The target is an HPt domain-containing protein from unclassified Candidatus Omnitrophota.

Target sequence: MVNVELKIDYDKISQELKVRPEILKRLILSFSQALADRMVKLEEALKNNDTAQMRAILHEIKGTGGNLRLTTITTAENDMHVAVKAGEEKAKLENYFKVLKQRVSELGQYLSKAAP

Starting minibinder sequence: SELEKAFADFEEDFASFKASKKAMQDFLEEEQKANPEDHEEYQELIDDFLKNANKKEAKYEEKEKIMKKLLRRYERSQ

Co-folded model of the target and the binder:
Amino acid sequence: MVNVELKIDYDKISQELKVRPEILKRLILSFSQALADRMVKLEEALKNNDTAQMRAILHEIKGTGGNLRLTTITTAENDMHVAVKAGEEKAKLENYFKVLKQRVSELGQYLSKAAP
Amino acid sequence: SELEKAFADFEEDFASFKASKKAMQDFLEEEQKANPEDHEEYQELIDDFLKNANKKEAKYEEKEKIMKKLLRRYERSQ
Repeated sequence: MVNVELKIDYDKISQELKVRPEILKRLILSFSQALADRMVKLEEALKNNDTAQMRAILHEIKGTGGNLRLTTITTAENDMHVAVKAGEEKAKLENYFKVLKQRVSELGQYLSKAAP
Repeated sequence: SELEKAFADFEEDFASFKASKKAMQDFLEEEQKANPEDHEEYQELIDDFLKNANKKEAKYEEKEKIMKKLLRRYERSQ
């Protein structure tokens, strides 16, 4: 397994978004907490072959994750999203989902360690 | 055709951009509600985000008009 080091440059991102770093930290933490629920719903949609719901959840993750500059999340989301649009078989979609879920878990762990 | 594929890819990108814009706006508005003591700073963040997103959306709309014109020319030549 490739060990990707997750780093969040709060100062750079807060400057790009024109927001205080403590507000940015709050936004990223809130997004990370919401991602856990979204992974449950995405897994349910995958099990039910609910393509419309999969795309809706993936768009939501892309929009918020991208604007918060969480590239490891958005890369994994995009890989799964492309596969869903291509109509790839369920087994392949499950593999992409597992990668995305792992990236979400890594974000949560990162934020837990960095919490002041 | 290559043009038809390019237009389909563009329409997908534009739809994805609009969904992404809505998702971020909804997220920020929920955070604003959850943090009323910082309401004005969240409002400035929301306003700035929408200003920049609307500029990008206008560029998508301009490109869409151009691609639709090109696609109609291609279809007539078939």

All structures and effects on binding here come from computed models of the complex, not from measurements.

What does N35S, in the loop between the binder's two helices, do to binding?

The mutant is predicted to bind far worse than the starting design, which remains the reference for comparison. The binder's Asn35 lies against the target's Arg26 and hydrogen-bonds to it, whereas with serine no reliable binding arrangement emerges. Serine can also form hydrogen bonds, but may be too short to make this one.

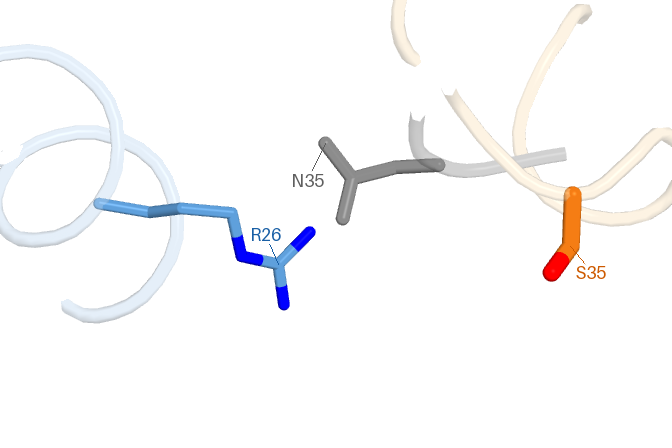
N35S laid onto the reference pose beside the target's Arg26, with the old side chain gray, the new one orange and the target residue blue. These views use one predicted model apiece and draw its polar contacts as dashes; the text goes by what most predictions agree on, which may be fewer bonds.

How does the binder fare with D48N, in its second helix?

Predicted binding is about the same, and the reference keeps Asp48. That aspartate forms a salt bridge with the target's Lys18, which the neutral asparagine only grazes. The charge pair therefore seems to contribute little, as is common where water competes for both partners.

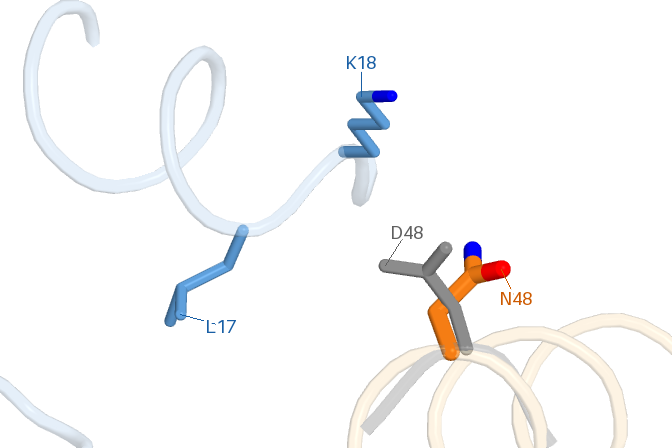
D48N with the target's Leu17 and Lys18.

What follows from S16E/D38A/E41Y, which alters the first helix, the loop and the second helix?

This combination is predicted to bind far worse and is dropped. In the reference, the binder's Ser16 hydrogen-bonds to the target's Lys62, and its Asp38 pairs with the target's Arg20 and Arg26. Its Glu41 holds that same Arg20 through a salt bridge, packing and a backbone hydrogen bond. The mutant cannot be placed with confidence. Removing acids from beside the arginines is a plausible cause, but no single mutation can be blamed.

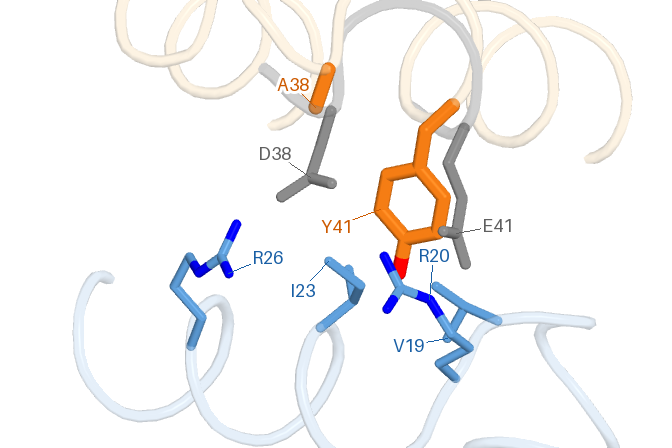
E41Y and D38A laid onto the reference pose, with the target's Val19, Arg20, Ile23 and Arg26.

What is the effect of S16L, in the first helix?

It leaves predicted binding essentially unchanged, so Ser16 stays. The serine's hydrogen bond to the target's Lys62 gives way to leucine packing against the target's His59 and His81. The added nonpolar contact may roughly repay the lost polar one.

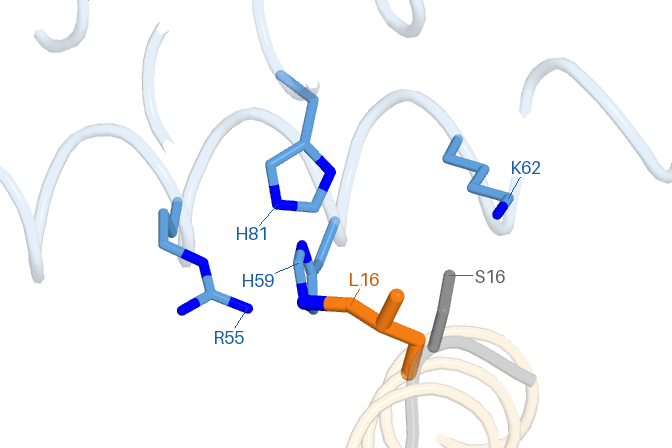
S16L among the target's Arg55, His59, Lys62 and His81.

How does L45N, in the second helix, compare with the reference?

Far worse binding is predicted, and leucine is retained. The binder's Leu45 rests on the target's Leu17 and Val19, while the asparagine mutant has no dependable pose. A polar amide probably suits this greasy patch poorly, since it would shed water without finding side chains to hydrogen-bond with.

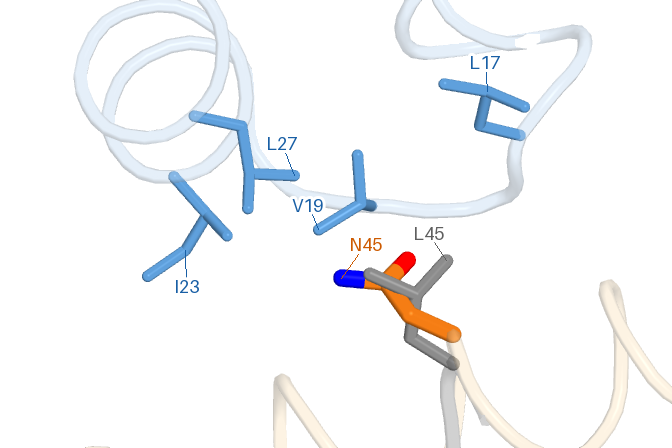
L45N superimposed on the reference pose, with the target's Leu17, Val19, Ile23 and Leu27.

What happens when M24Y puts a tyrosine in the first helix?

The design is predicted to bind far worse, and the mutation is discarded. The binder's Met24 lies against the target's Thr64 and Asn67, but with tyrosine the model settles on no convincing complex. Either the rigid ring or its hydroxyl could be at fault, and this mutant alone cannot tell them apart.

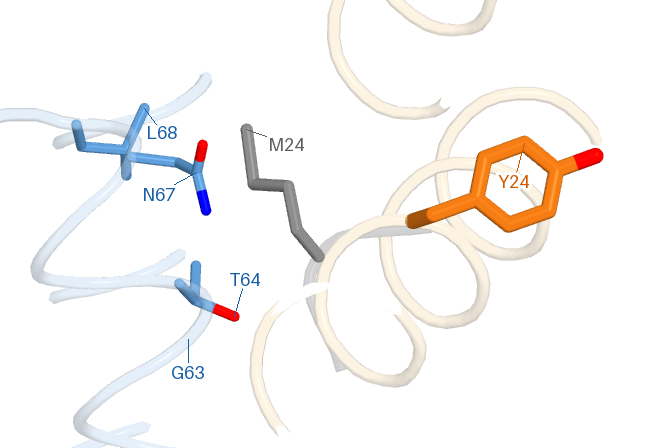
M24Y laid onto the reference pose, with the target's Gly63, Thr64, Asn67 and Leu68.

What comes of F27G, which removes a side chain from the first helix?

The mutant is predicted to bind worse and is not kept. The binder's Phe27 nestles among the target's Leu27, Ser30, Phe31 and Thr64, and glycine keeps no lasting contact with any of them. Lost hydrophobic packing is the likely cost, and glycine's flexibility may also weaken the helix.

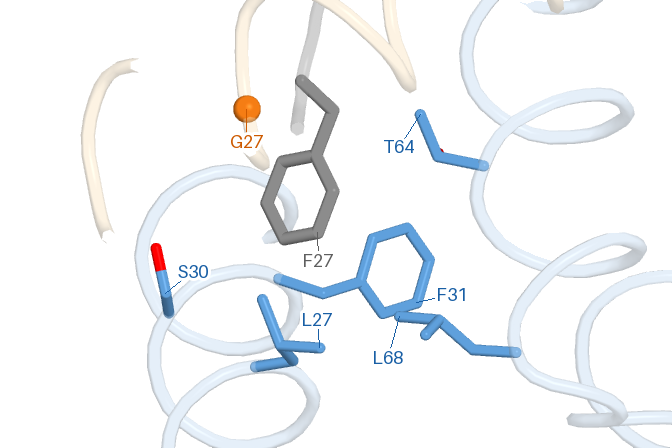
F27G with the target's Leu27, Ser30, Phe31, Thr64 and Leu68.

How does F27H behave at the same position?

It too is predicted to bind worse than the reference, so phenylalanine stays. Histidine preserves packing with the target's Ser30, Phe31 and Thr64, and makes hydrogen bonds to Ser30 and the backbone of the target's Leu27, though it no longer packs against that leucine. Nearby, the binder's Met24 gains contact with the target's Leu68. These additions apparently cannot make up for losing a larger, nonpolar ring in a mostly hydrophobic site.

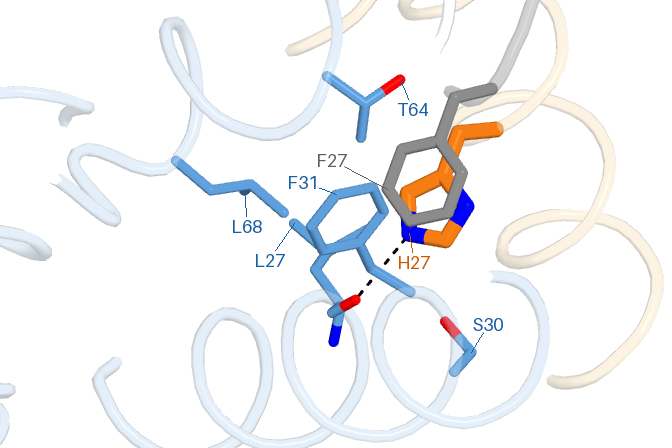
F27H with the target's Leu27, Ser30, Phe31, Thr64 and Leu68.

What does N35D, which adds a negative charge to the loop, bring about?

Binding is predicted to be far worse, and Asn35 is retained. Aspartate might seem a natural partner for the target's Arg26, yet it loses the asparagine's hydrogen bond and packing and finds no stable replacement. The whole binder shifts: its Glu12 picks up the target's His59 and His81, while its Ala23 and Met24 leave the target's Glu60, Thr64 and Asn67. Together with N35S, this suggests that the loop's amide helps set the binder's position.

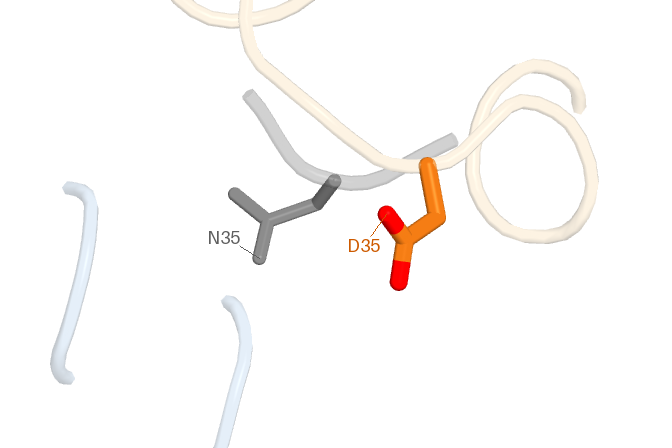
N35D with the reference binder laid onto the mutant's pose, and no target residue near enough to draw.

Where does A23I/Y42E/F49W, spread across both helices, leave the design?

It is predicted to bind far worse, and none of these mutations is kept. In the reference, the binder's Ala23 meets the target's Glu60, and its Phe49 meets the target's Asn67. Its Tyr42 lies on the target's Ile23 and Leu27 while hydrogen-bonding to Arg26. The mutant yields no trustworthy pose. Crowding by the larger residues or loss of the tyrosine ring could each be responsible.

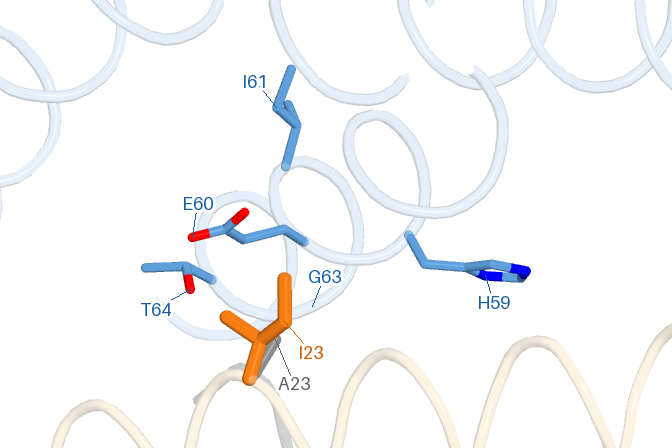
A23I superimposed on the reference pose, with the target's His59, Glu60, Ile61, Gly63 and Thr64.

What difference does D48S make in the second helix?

The mutant is predicted to bind about as well as the reference, which stays in place. Serine gives up the salt bridge to the target's Lys18 and has no regular partner, while the binder's Phe27 gains contact with the target's Leu68. As with D48N, the charge appears dispensable.

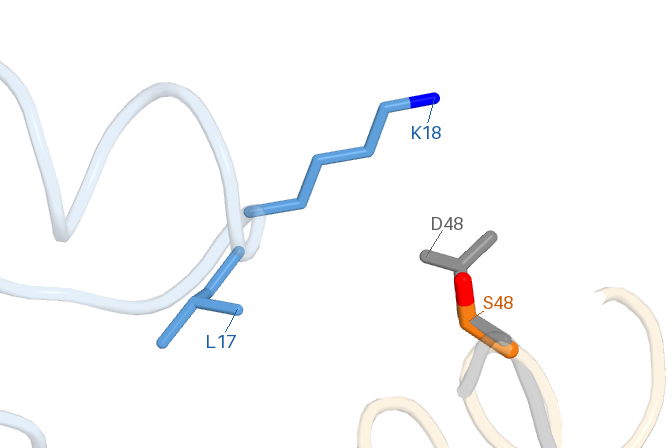
D48S with the target's Leu17 and Lys18.

What happens when M24F puts a phenylalanine in the first helix?

This mutant is predicted to bind better and becomes the reference. The binder's Phe24 keeps methionine's contacts with the target's Thr64 and Asn67 and also reaches Leu68, so the broad ring probably covers this surface more fully. Tyrosine differs only by a hydroxyl, which points to that group's polarity or extra length as the trouble with M24Y.

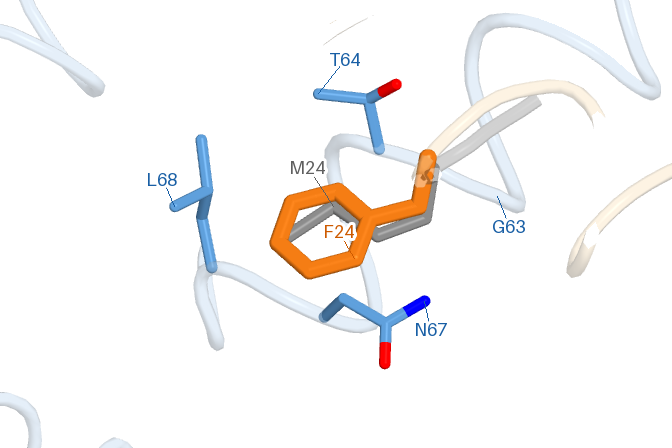
M24F with the target's Gly63, Thr64, Asn67 and Leu68.

How does this reference respond to S16D/F24Q/D48N, which touches both helices?

Worse binding is predicted, so the set is rejected. The binder's Ser16 hydrogen-bonds to the target's His59 and Lys62, whereas aspartate leans on His59 and forms a salt bridge with Arg55. The binder's Gln24 keeps the target's Asn67 and gains Gly63 but loses Thr64 and Leu68, and its Asn48 lets go of the target's Lys18. Since D48N alone made little difference earlier, suspicion falls on the other two mutations, which this mutant does not separate.

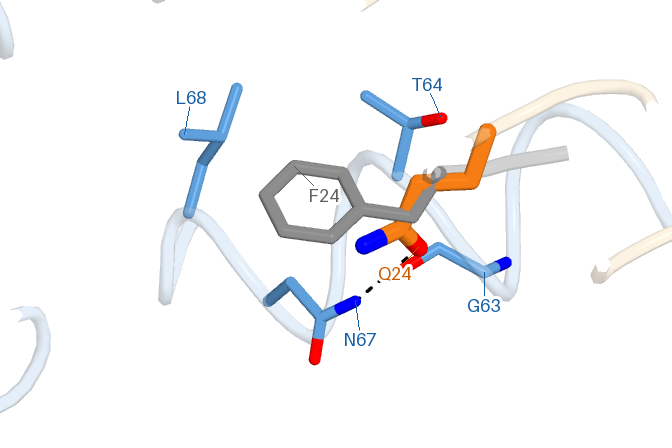
F24Q with the target's Gly63, Thr64, Asn67 and Leu68.

What results from E12D/K18I/L71F, with two mutations in the first helix and one in the second?

The design is predicted to bind better, and all three pass into the new reference. The binder's Asp12 retains glutamate's salt bridges with the target's Arg55 and Lys85, though it loses the packing against Lys85. Binder positions 18 and 71 make no persistent contact with the target before or after. The contacts do not explain the gain, and no one mutation can take the credit.

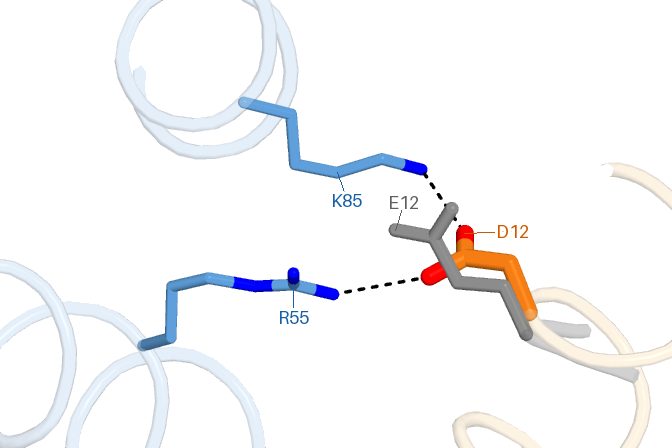
E12D with the target's Arg55 and Lys85.

What does S20T, which adds a methyl group in the first helix, do to the design?

Better binding is predicted, and this mutant becomes the reference. The binder's Ser20 only brushes the target's His59, Lys62 and Gly63, while threonine packs against all three, probably filling a small gap. One turn away, the binder's Ser16 trades its hydrogen bond with the target's Lys62 for one with Arg55 and settles against His59.

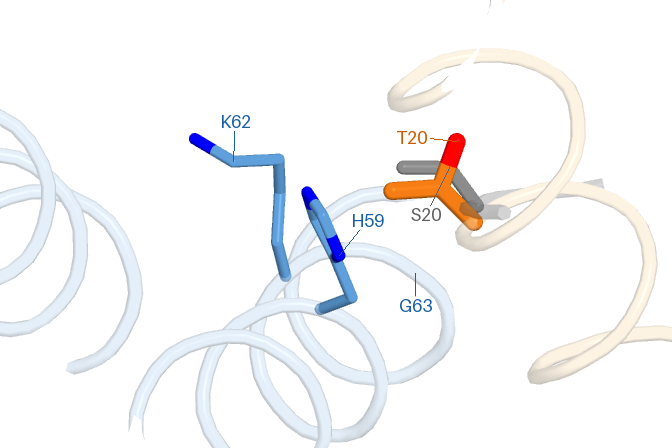
S20T with the target's His59, Lys62 and Gly63.

How does F24Q fare as the only mutation to this reference?

It is predicted to bind far worse, so Phe24 stays. Glutamine touches the target's Gly63 and Asn67 and hydrogen-bonds to the backbone of Thr64, but the ring's packing with Thr64 and Leu68 is gone. The binder's Ser16 and Thr20 also lose hold of the target's His59, although its Glu41 gains contact with the target's Val19. The nonpolar ring seems to help seat the neighboring stretch of helix in a way that a new hydrogen bond cannot.

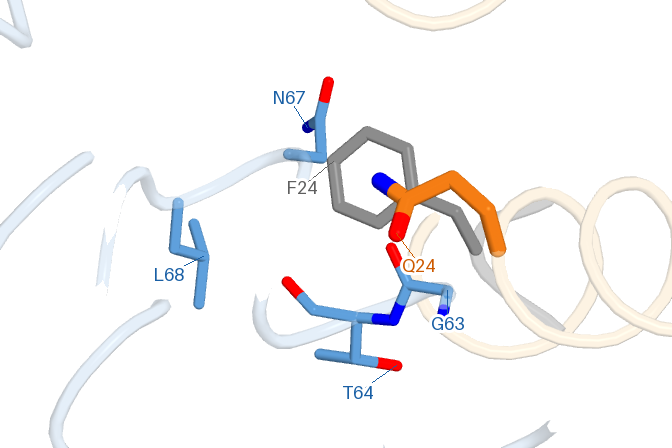
F24Q beside the target's Gly63, Thr64, Asn67 and Leu68.

What is the outcome of D12Y/D13R/F49T, which changes adjacent residues in the first helix and one in the second?

The mutant is predicted to bind worse, and the reference stands. The binder's Asp12 forms salt bridges with the target's Arg55 and Lys85, whereas tyrosine rests on Lys85 and hydrogen-bonds to His81. The binder's Arg13 loses aspartate's faint contact with that lysine, and its Thr49 scarcely reaches the target's Asn67, where phenylalanine packs. Elsewhere, the binder's Asp9 pairs with the target's Lys85 and its Glu41 meets the target's Ile23, while its Ser16 loses the bond to Arg55. Reduced negative charge and lost aromatic packing may both contribute, but their shares are unknown.

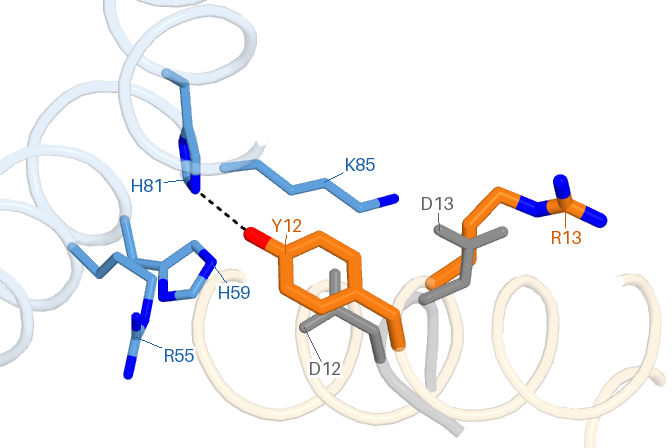
D12Y and D13R with the target's Arg55, His59, His81 and Lys85.

The best design overall carries E12D/K18I/S20T/M24F/L71F. It is predicted to bind far better than the starting design, with a confidently modelled interface.

Final sequence: SELEKAFADFEDDFASFIATKKAFQDFLEEEQKANPEDHEEYQELIDDFLKNANKKEAKYEEKEKIMKKLFRRYERSQ

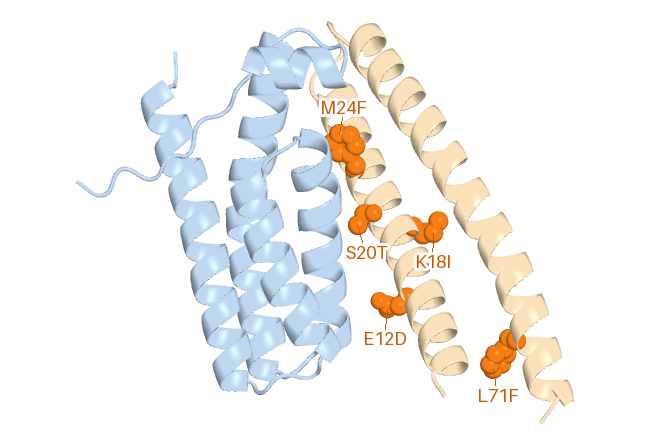
The whole final complex, with the target pale blue, the binder pale orange and the side chains that differ from the start as orange spheres.

For this target, the predictions favor a nonpolar center on the binder: Phe24 against the target's Thr64, Asn67 and Leu68, Phe27 against its Leu27, Ser30, Phe31 and Thr64, and Leu45 against its Val19. They also prefer threonine to serine at binder position 20, facing the target's His59, Lys62 and Gly63.

Around that center, the favored design meets the target's basic residues with polar and acidic side chains. The clearest case is the binder's Asn35, beside the target's Arg26. The binder's Asp38, Glu41 and Tyr42 engage the target's Arg20 and Arg26 region, and an acid at binder position 12 pairs with its Arg55 and Lys85, though these positions are tested only in combinations. Binder position 16 tolerates leucine, and position 48 can do without its charge.

The predictions argue against tyrosine or glutamine at binder position 24, glycine or histidine at 27, serine or aspartate at 35, and asparagine at 45. At the central aromatic positions, they favor keeping nonpolar packing over exchanging it for hydrogen bonds.